# Mutations in an antibody Fv against a bacterial AMP-binding enzyme C-terminal domain

The binder covered a short strand, the loop that follows it and a neighbouring helix on a bacterial AMP-binding enzyme C-terminal domain-containing protein. All structures and binding outcomes were computed, not measured.

Target: MIISGGVNIYPQETEDVLITHPDIADVAVFGVPNEEMGEEVKAVVQPHDMSRAGKALEADLIAYCKTRLSAIKCPRSIDFEAELPRTPTGKLVKRHLRDRYWPKATAKI

Starting Fv: VH: QVQLKQSGPGLVQPSQSLSITCTVSGFPLAYYSVHWVRQSPGKGLEWLGVIRRNEAKFYNTPFTSRLSINKDNSKSQVFFKMNSLQSNDTAIYYCARGNLESPGALQYWGQGTLVTVSA VL: DILLTQSPVILSVSPGERVSFSCRASQSVWRNLHWYQQRTNGSPRLLIKYASLLESGIPSRFSGSGSGTDFTLSINSVESEDIADYYCQQSGSQTPTFGAGTKLELK

Predicted starting complex, target first:
């Protein structure tokens, strides 16, 4: 669950939309830090063809979401990876992606 | 304990083939990608290719016509073969293991194999 | 191919000083940027993955930051065992590439 500006956002709704896009092989949606809103919606996408990754595809995917979801559920930004983290059995492990975007709190306890 | 051990150093004549065996231990080879990287004074670190857990292979474009990477999961061995070596192929050749949790990073490296192509 | 430009070529510092290494990518790699240490006669050793994540077993004096095209590796208090070459590597494309390296030496 993502909390943006006090609104509860369920990443699976956004994931379910993005995975229907023909250029997407896999996707993970999660919250990343936003100073004003607490969190914002981020997607990390594995495209079928990594050479397509970039600003044009990002804009296309965000636009794709905007016609199918309310604005607050749409990704503010999309990052691309050639491979997403998986278990030995091949299951996507979203935690390993999300944790890359959150500051570690280990400097002060 | 994760280890990647490479076959020893080699002197190769021009136009001949290079073969290196990377023998792994401490993990099941069937679940991990193994990459090959070389290091030379002129070009530094240069990625050569990968064999993925499903045996899919990807080679850096300049090497596609002369590079072959294969493996035997039951023997925990990865085989690197490169044909038609010339003097500018003189380098230290490494095998390196990827990681499932961090697939873009090369977590464990072999000791390197110095390959010298005589002029 | 994505070009990684490391600067400076050589860093000369005294023990205990803070030092920073720069890596700039020719196009965005998002957070797909990793840092390696290589000591003389050694193999590369992974230090930092995905711009800022410290690899297990690496001393906490090492840190990384950045995203997109500009990345930094830092050592907050250099020790003598840190004398090595440092490389960045991107995985933000189908073909990984490495920077040319920065040599760290003690005065």
């Amino acid at each position: 669950m993502i909390i943006s500006g006090g609104v509860n956002i369920y990443p699976q709704e956004t994931e379910d939309v993005l995975i229907t896009h023909p250029d997407i092989a896999d996707v993970a949606v999660f919250g990343v830090p936003n100073e004003e809103m607490g969190e914002e919606v981020k997607a990390v996408v594995q495209p079928h063809d990594m050479s397509r990754a970039g600003k044009a595809l990002e804009a296309d995917l965000i636009a794709y979401c905007k016609t199918r979801l309310s604005a607050i559920k749409c990704p503010r930004s999309i990052d691309f990876e050639a491979e997403l983290p998986r278990t030995p059995t091949g299951k996507l492990v979203k935690r390993h992606l999300r944790d890359r975007y959150w500051p570690k709190a280990t400097a002060k306890i | 304990q994760v280890q990647l051990k490479q076959s020893g150093p080699g002197l190769v004549q021009p136009s001949q083939s290079l073969s290196i065996t990377c023998t792994v231990s401490g993990f099941p080879l069937a679940y991990y990608s193994v990459h090959w990287v070389r290091q030379s004074p002129g070009k530094g670190l240069e990625w050569l290719g990968v064999i993925r857990r499903n045996e899919a292979k990807f080679y850096n474009t300049p090497f596609t016509s002369r590079l072959s990477i294969n493996k035997d999961n039951s023997k925990s061995q990865v085989f690197f073969k490169m044909n038609s070596l010339q003097s500018n192929d003189t380098a230290i050749y490494y095998c390196a293991r990827g990681n499932l949790e961090s697939p873009g990073a090369l977590q464990y490296w072999g000791q390197g194999t110095l390959v010298t192509v005589s002029a | 191919d994505i070009l990684l430009t490391q600067s400076p070529v050589i860093l000369s510092v005294s023990p205990g000083e803070r030092v920073s290494f720069s890596c700039r990518a020719s196009q965005s790699v998002w957070r797909n940027l990793h840092w390696y240490q290589q000591r003389t006669n050694g193999s590369p050793r992974l230090l930092i993955k995905y711009a800022s994540l410290l690899e297990s077993g690496i001393p906490s004096r090492f840190s990384g930051s950045g995203s997109g095209t500009d990345f930094t590796l830092s050592i907050n208090s250099v020790e003598s065992e840190d004398i090595a070459d440092y490389y960045c590597q991107q995985s933000g494309s189908q073909t990984p590439t490495f920077g040319a390296g920065t040599k760290l030496e003690l005065k």

HC and LC mark the binder's heavy and light chains, each numbered sequentially rather than by an antibody scheme. Residues without a prefix belong to the target. Each step was made on the baseline, the best design up to that point, and compared with it.

## Step 1: LC W30->M, LC L53->I

LC W30 lay against A53, D79 and F80, and LC L53 against R100. With methionine and isoleucine in their places, predicted affinity fell sharply. No reliable pose emerged. Losing the broad indole ring may have mattered, but neither mutation was tested alone.

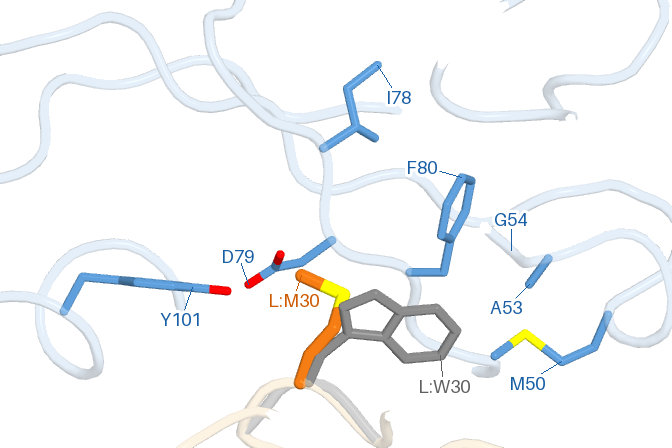
LC W30->M overlaid on the earlier pose near A53, D79 and F80, with the old side chain gray, the new one orange and target residues blue. Each close-up shows one of several predicted models, with close polar atoms joined by dashes; the text follows the consensus of the predictions, so the two can differ.

## Step 2: HC Y31->F, HC E101->N

HC Y31, which grazed P88, lost its hydroxyl, and HC E101, which rested on H96, became a shorter, neutral amide. The pair was predicted to destabilize the complex severely. The binder could not be placed with confidence, leaving the cause open.

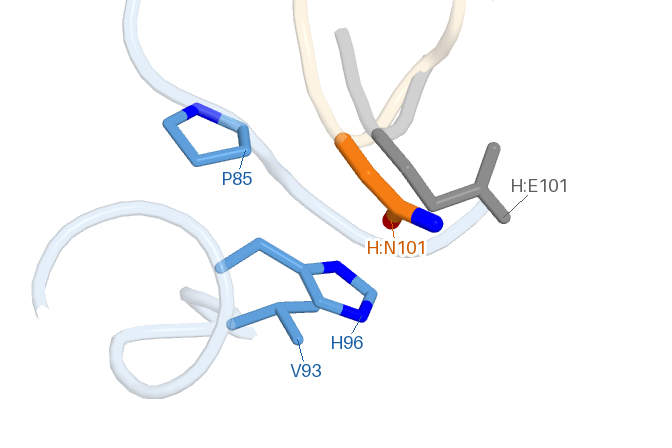
HC E101->N beside P85, V93 and H96.

## Step 3: LC N32->V, LC S52->T

LC N32 hydrogen-bonded to the F80 backbone and touched E81, while LC S52 only brushed R100. Substituting valine and threonine was expected to reduce affinity greatly. The geometry was uncertain, but valine's side chain cannot hydrogen-bond, so a lost link to the strand was a plausible cause.

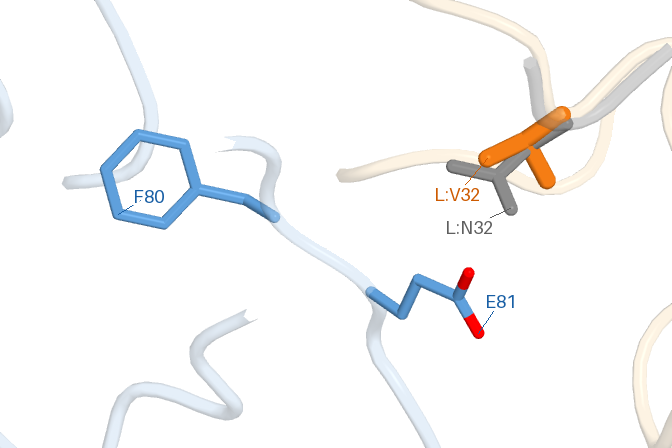
LC N32->V overlaid on the earlier pose beside F80 and E81.

## Step 4: HC Y31->D, LC Q94->N

Two peripheral residues were shortened: HC Y31, in faint contact with P88, and LC Q94, in faint contact with M50. Predicted affinity rose, and both mutations entered the baseline.

LC N94 now packed against M50, whereas HC D31 still only grazed P88. HC E101 gained a backbone hydrogen bond with R100, and HC P103 lost contact with P85. A closer fit at M50 may have contributed, although the two mutations were not separated.

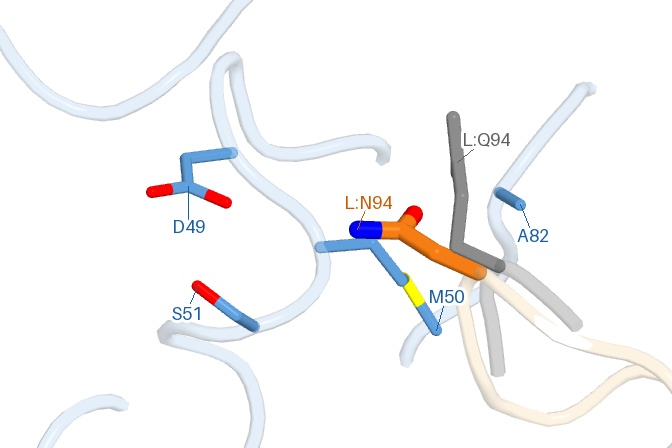
LC Q94->N near M50 and A82.

## Step 5: HC A56->R, LC R31->G

Arginine replaced HC A56, which had no steady contact, and glycine replaced LC R31, which leaned on Y101. This was predicted to diminish binding greatly. Neither new residue engaged the target, and the bond between HC E101 and R100 disappeared. Contacts regained at P85 and E81 apparently did not offset these losses.

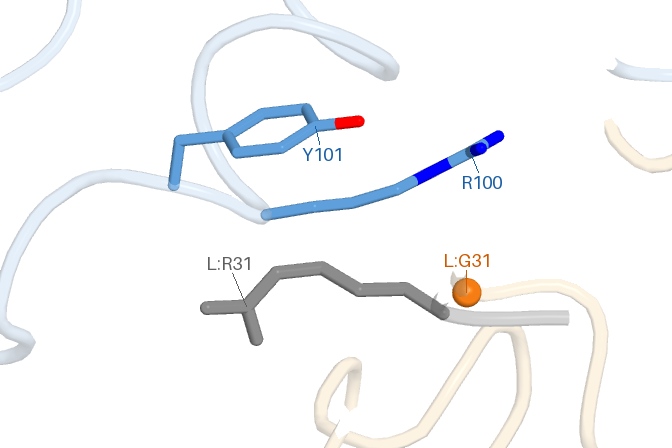
LC R31->G beside R100 and Y101.

## Step 6: HC D31->F, LC Y50->T, LC G92->K

LC Y50 packed against R100, while HC D31 and LC G92 skimmed P88 and M50, respectively. The three replacements were predicted to be very harmful, and no dependable pose was obtained. An aromatic ring offers arginine a flat surface that threonine lacks, though added bulk at the other sites could also have been responsible.

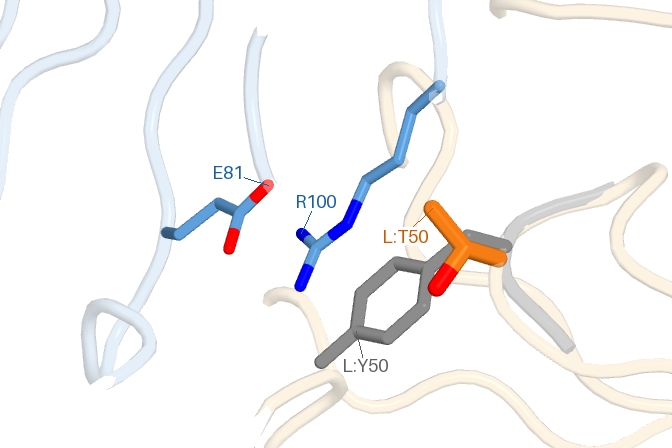
LC Y50->T overlaid on the earlier pose near E81 and R100.

## Step 7: HC L100->P, LC R31->K, LC P96->Q

HC L100 shared a backbone hydrogen bond with R86 and rested on P88. LC R31 touched Y101, and LC P96 had no steady partner. The combined mutations were predicted to stabilize the complex and were carried forward.

HC P100 kept both interactions, LC K31 touched Y101 and bonded to the R100 backbone, and LC Q96 remained unengaged. HC D31 and HC P103 settled onto P88 and P85, respectively, and a backbone bond of HC E101 moved from R100 to H96. Proline may have stiffened its loop in a suitable shape, but the lysine could also have helped.

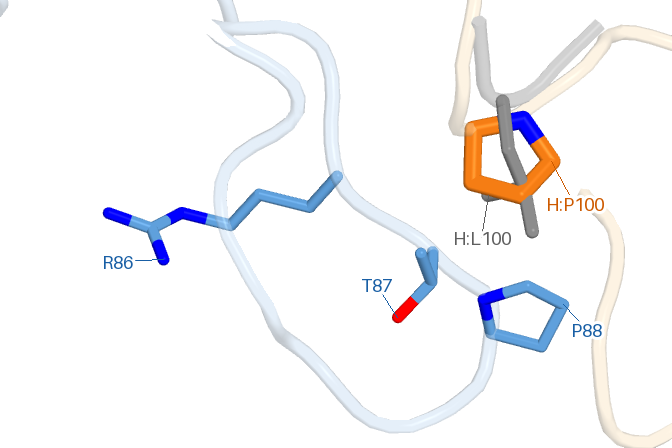
HC L100->P beside R86, T87 and P88.

## Step 8: HC R53->K, HC E101->D, LC L53->F

HC R53 bonded to the backbone of T87 and P88, and LC L53 touched D99 and R100. HC E101 lay on V93 and H96, with backbone bonds to R86 and H96. After mutation, predicted affinity fell steeply, with no trustworthy pose. All charges were preserved, which suggested that side-chain length or shape mattered.

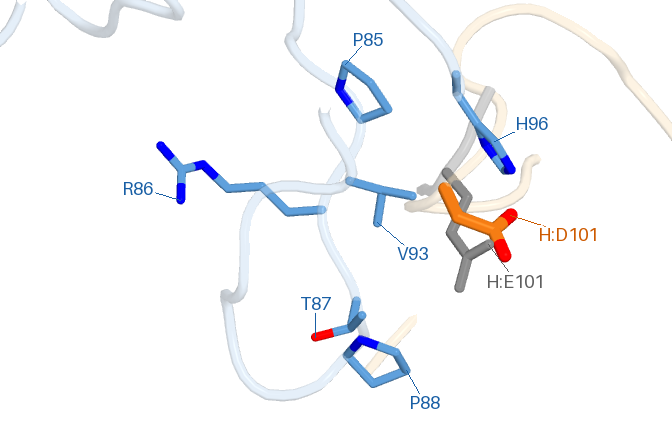
HC E101->D near R86, V93 and H96.

## Step 9: HC E101->D, LC W30->Y, LC S91->T

HC E101, on V93 and H96, was shortened, and LC W30, spanning M50, A53, D79 and F80, received a smaller ring. LC S91, without steady contact, became threonine. A large reduction in affinity was expected.

HC D101 kept its backbone bonds but lost V93, LC Y30 lost M50 and A53, and LC T91 merely grazed A82. HC R52 also stopped packing against E83. The smaller side chains probably covered the surface less completely.

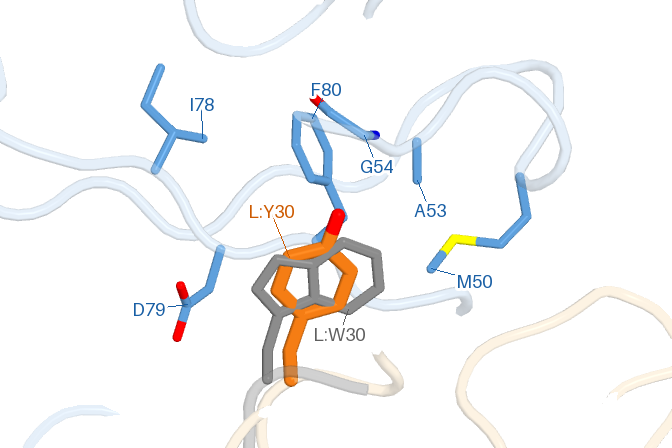
LC W30->Y near M50, A53, D79 and F80.

## Step 10: HC E101->D, LC W30->G, LC K31->H

Aspartate again replaced HC E101 beside V93 and H96, and glycine removed the LC W30 ring from the strand. Histidine replaced LC K31, which held the R100 backbone and touched Y101. The set was predicted to destabilize the complex greatly. Without a reliable pose, the loss could not be traced to particular contacts.

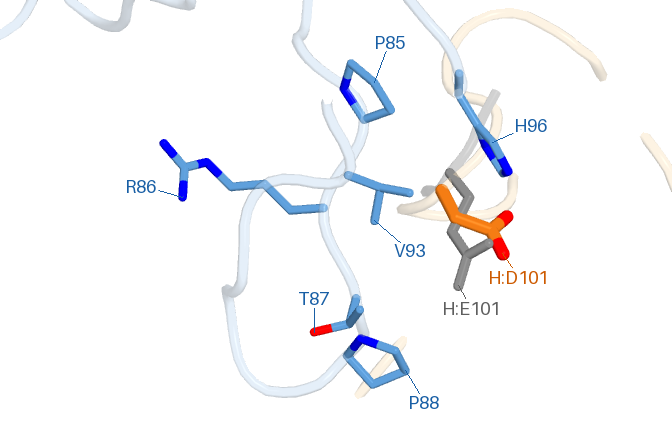
HC E101->D with R86, V93 and H96.

## Step 11: HC D31->Y, LC W30->G, LC N94->Y

HC D31 rested on P88, LC W30 covered the patch around F80, and LC N94 brushed M50. Introducing two tyrosines and a glycine was predicted to diminish binding severely.

HC Y31 packed against P88 and LC Y94 against M50 and A82, but LC G30 made no steady contact. LC K31 also lost R100 and Y101, suggesting that the tryptophan had helped position its neighbour.

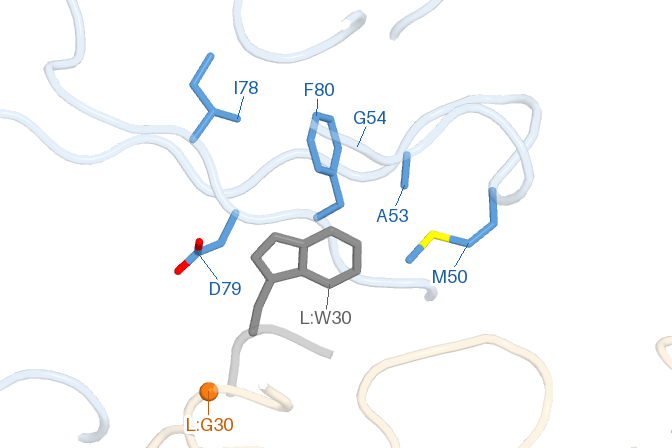
LC W30->G near M50, A53, D79 and F80.

## Step 12: LC N32->Y, LC G92->I

Larger residues replaced LC N32, bonded to the F80 backbone, and LC G92, at the edge of M50. Predicted affinity fell far below the baseline, and the pose was unresolved. Crowding was possible, and loss of the asparagine's hydrogen bond would fit both this result and step 3.

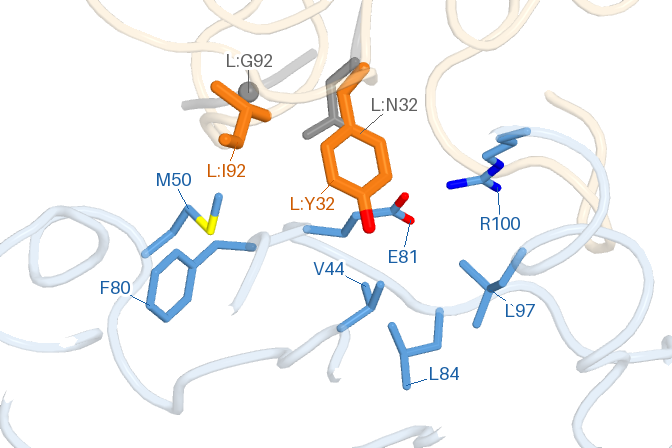
LC N32->Y and LC G92->I overlaid on the earlier pose near M50, F80 and E81.

## Step 13: HC E101->Y, LC W30->Y

Tyrosine replaced both HC E101, which engaged R86, V93 and H96, and LC W30, which stretched from M50 to F80. The pair was predicted to be harmful, though less so than step 9.

HC Y101 touched T87, V93 and H96 but lacked both backbone bonds, and LC Y30 again lost M50 and A53. Retained packing on V93 may have limited the damage.

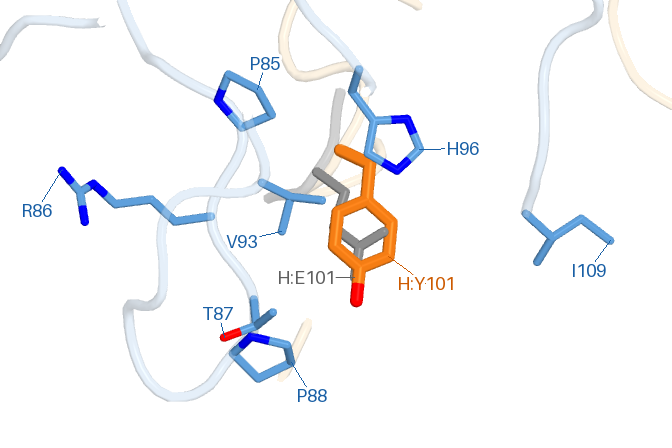
HC E101->Y beside T87, V93 and H96.

## Step 14: HC S33->K, HC L106->M

Neither HC S33 nor HC L106 contacted the target steadily. Changing them to lysine and methionine was expected to enhance affinity, and both were kept.

HC K33 formed a salt bridge with E83, while HC M106 stayed off the interface. A long, positive side chain reaching a carboxylate beyond serine's range was the likeliest explanation, although an internal effect of methionine was not excluded.

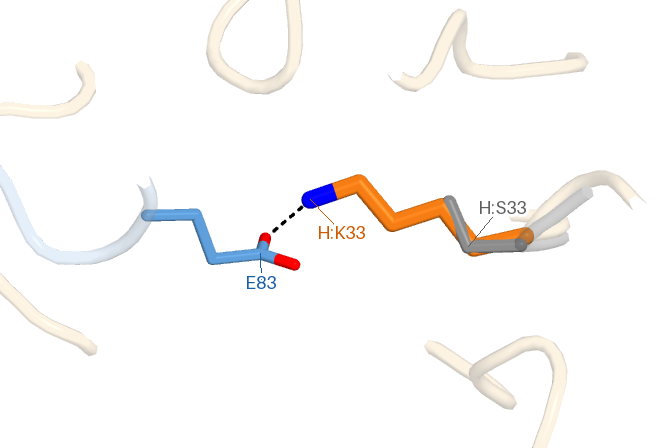
HC S33->K beside E83.

## Step 15: HC D31->A, HC E101->D, LC W30->G

Three side chains were trimmed: HC D31 near P88, HC E101 on T87, V93 and H96, and LC W30 on A53, D79 and F80. A steep fall in predicted affinity followed.

HC A31 still grazed P88, HC D101 lost T87 and V93, and LC G30 had no steady partner. As in step 11, LC K31 released R100 and Y101, consistent with glycine loosening that loop.

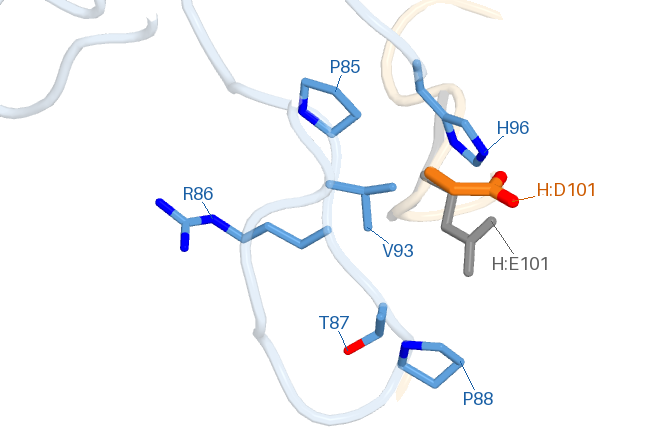
HC E101->D near T87, V93 and H96.

## Step 16: HC E101->K, LC L54->Y

The charge of HC E101, lying against T87, V93 and H96, was reversed, and LC L54, without steady contact, became tyrosine. The variant was predicted to diminish binding greatly and gave no credible pose. Lysine may have been poorly suited to a site flanked by R86 and R100.

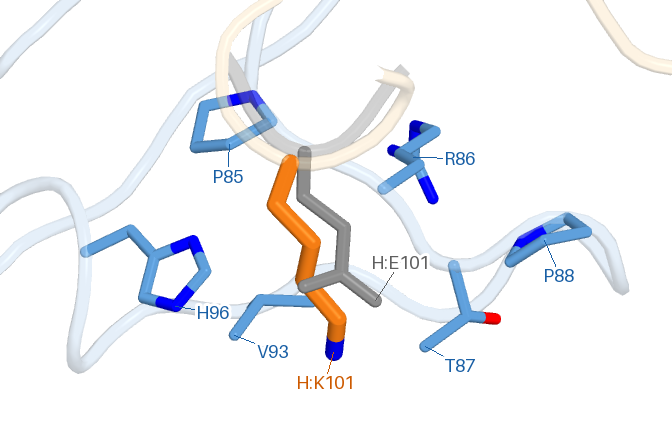
HC E101->K overlaid on the earlier pose near R86, V93 and H96.

## Step 17: HC V34->F, HC F58->Y, HC G98->S

Three HC residues with no steady target contact were enlarged. Together the mutations were predicted to boost binding, and they joined the baseline.

None of the new residues engaged the target. HC R53 lost its bond to the P88 backbone, and HC P100 and HC E101 lost theirs to R86. The contacts therefore did not explain the gain.

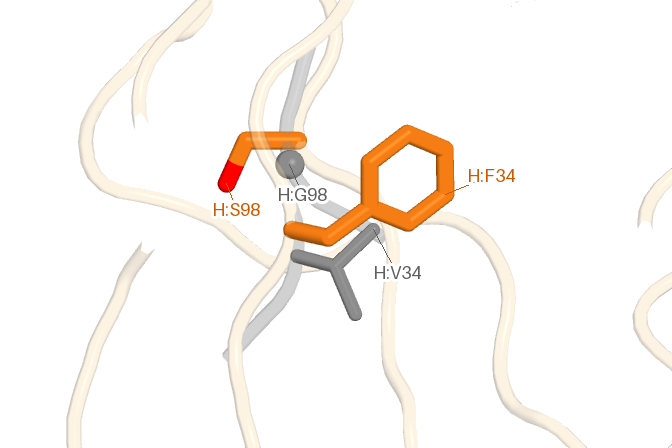
HC V34->F and HC G98->S, with no target residue close enough to be drawn.

## Final design and target preferences

The best design combined steps 4, 7, 14 and 17, and its predicted affinity was far above that of the starting Fv.

Final Fv: VH: QVQLKQSGPGLVQPSQSLSITCTVSGFPLADYKFHWVRQSPGKGLEWLGVIRRNEAKYYNTPFTSRLSINKDNSKSQVFFKMNSLQSNDTAIYYCARSNPESPGAMQYWGQGTLVTVSA VL: DILLTQSPVILSVSPGERVSFSCRASQSVWKNLHWYQQRTNGSPRLLIKYASLLESGIPSRFSGSGSGTDFTLSINSVESEDIADYYCQQSGSNTQTFGAGTKLELK

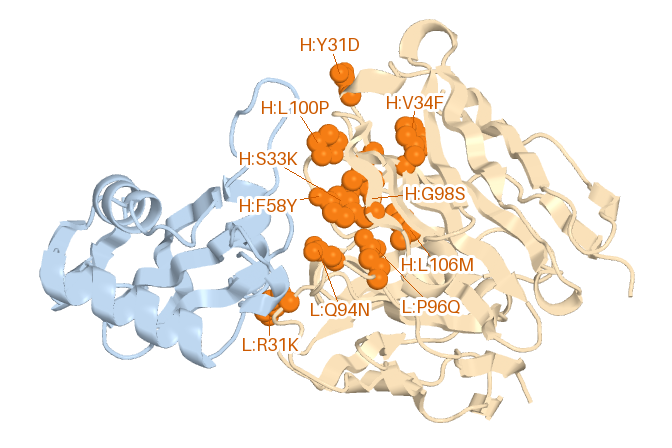
The final complex, with the target pale blue, the binder pale orange and side chains that differ from the start as orange spheres.

Because mutations always came in groups, preferences at single positions remained inferences. Along the strand, the predictions favored a large aromatic, LC W30, over M50, A53, D79 and F80, and a small amide, LC N32, bonded to the F80 backbone. At the helix, they favored a long basic residue, LC K31, reaching the R100 backbone and Y101, with aromatic LC Y50 and aliphatic LC L53 against R100.

On the HC side, they favored positive HC K33 opposite E83 and the full length of HC E101 against V93 and H96. Compact HC P103 lay on E83 and P85, and HC D31 on P88. The combinations to avoid, by these predictions, were those that shrank LC W30 or LC Y50, replaced LC N32, removed the long basic side chain at LC position 31, or exchanged HC E101, even for aspartate.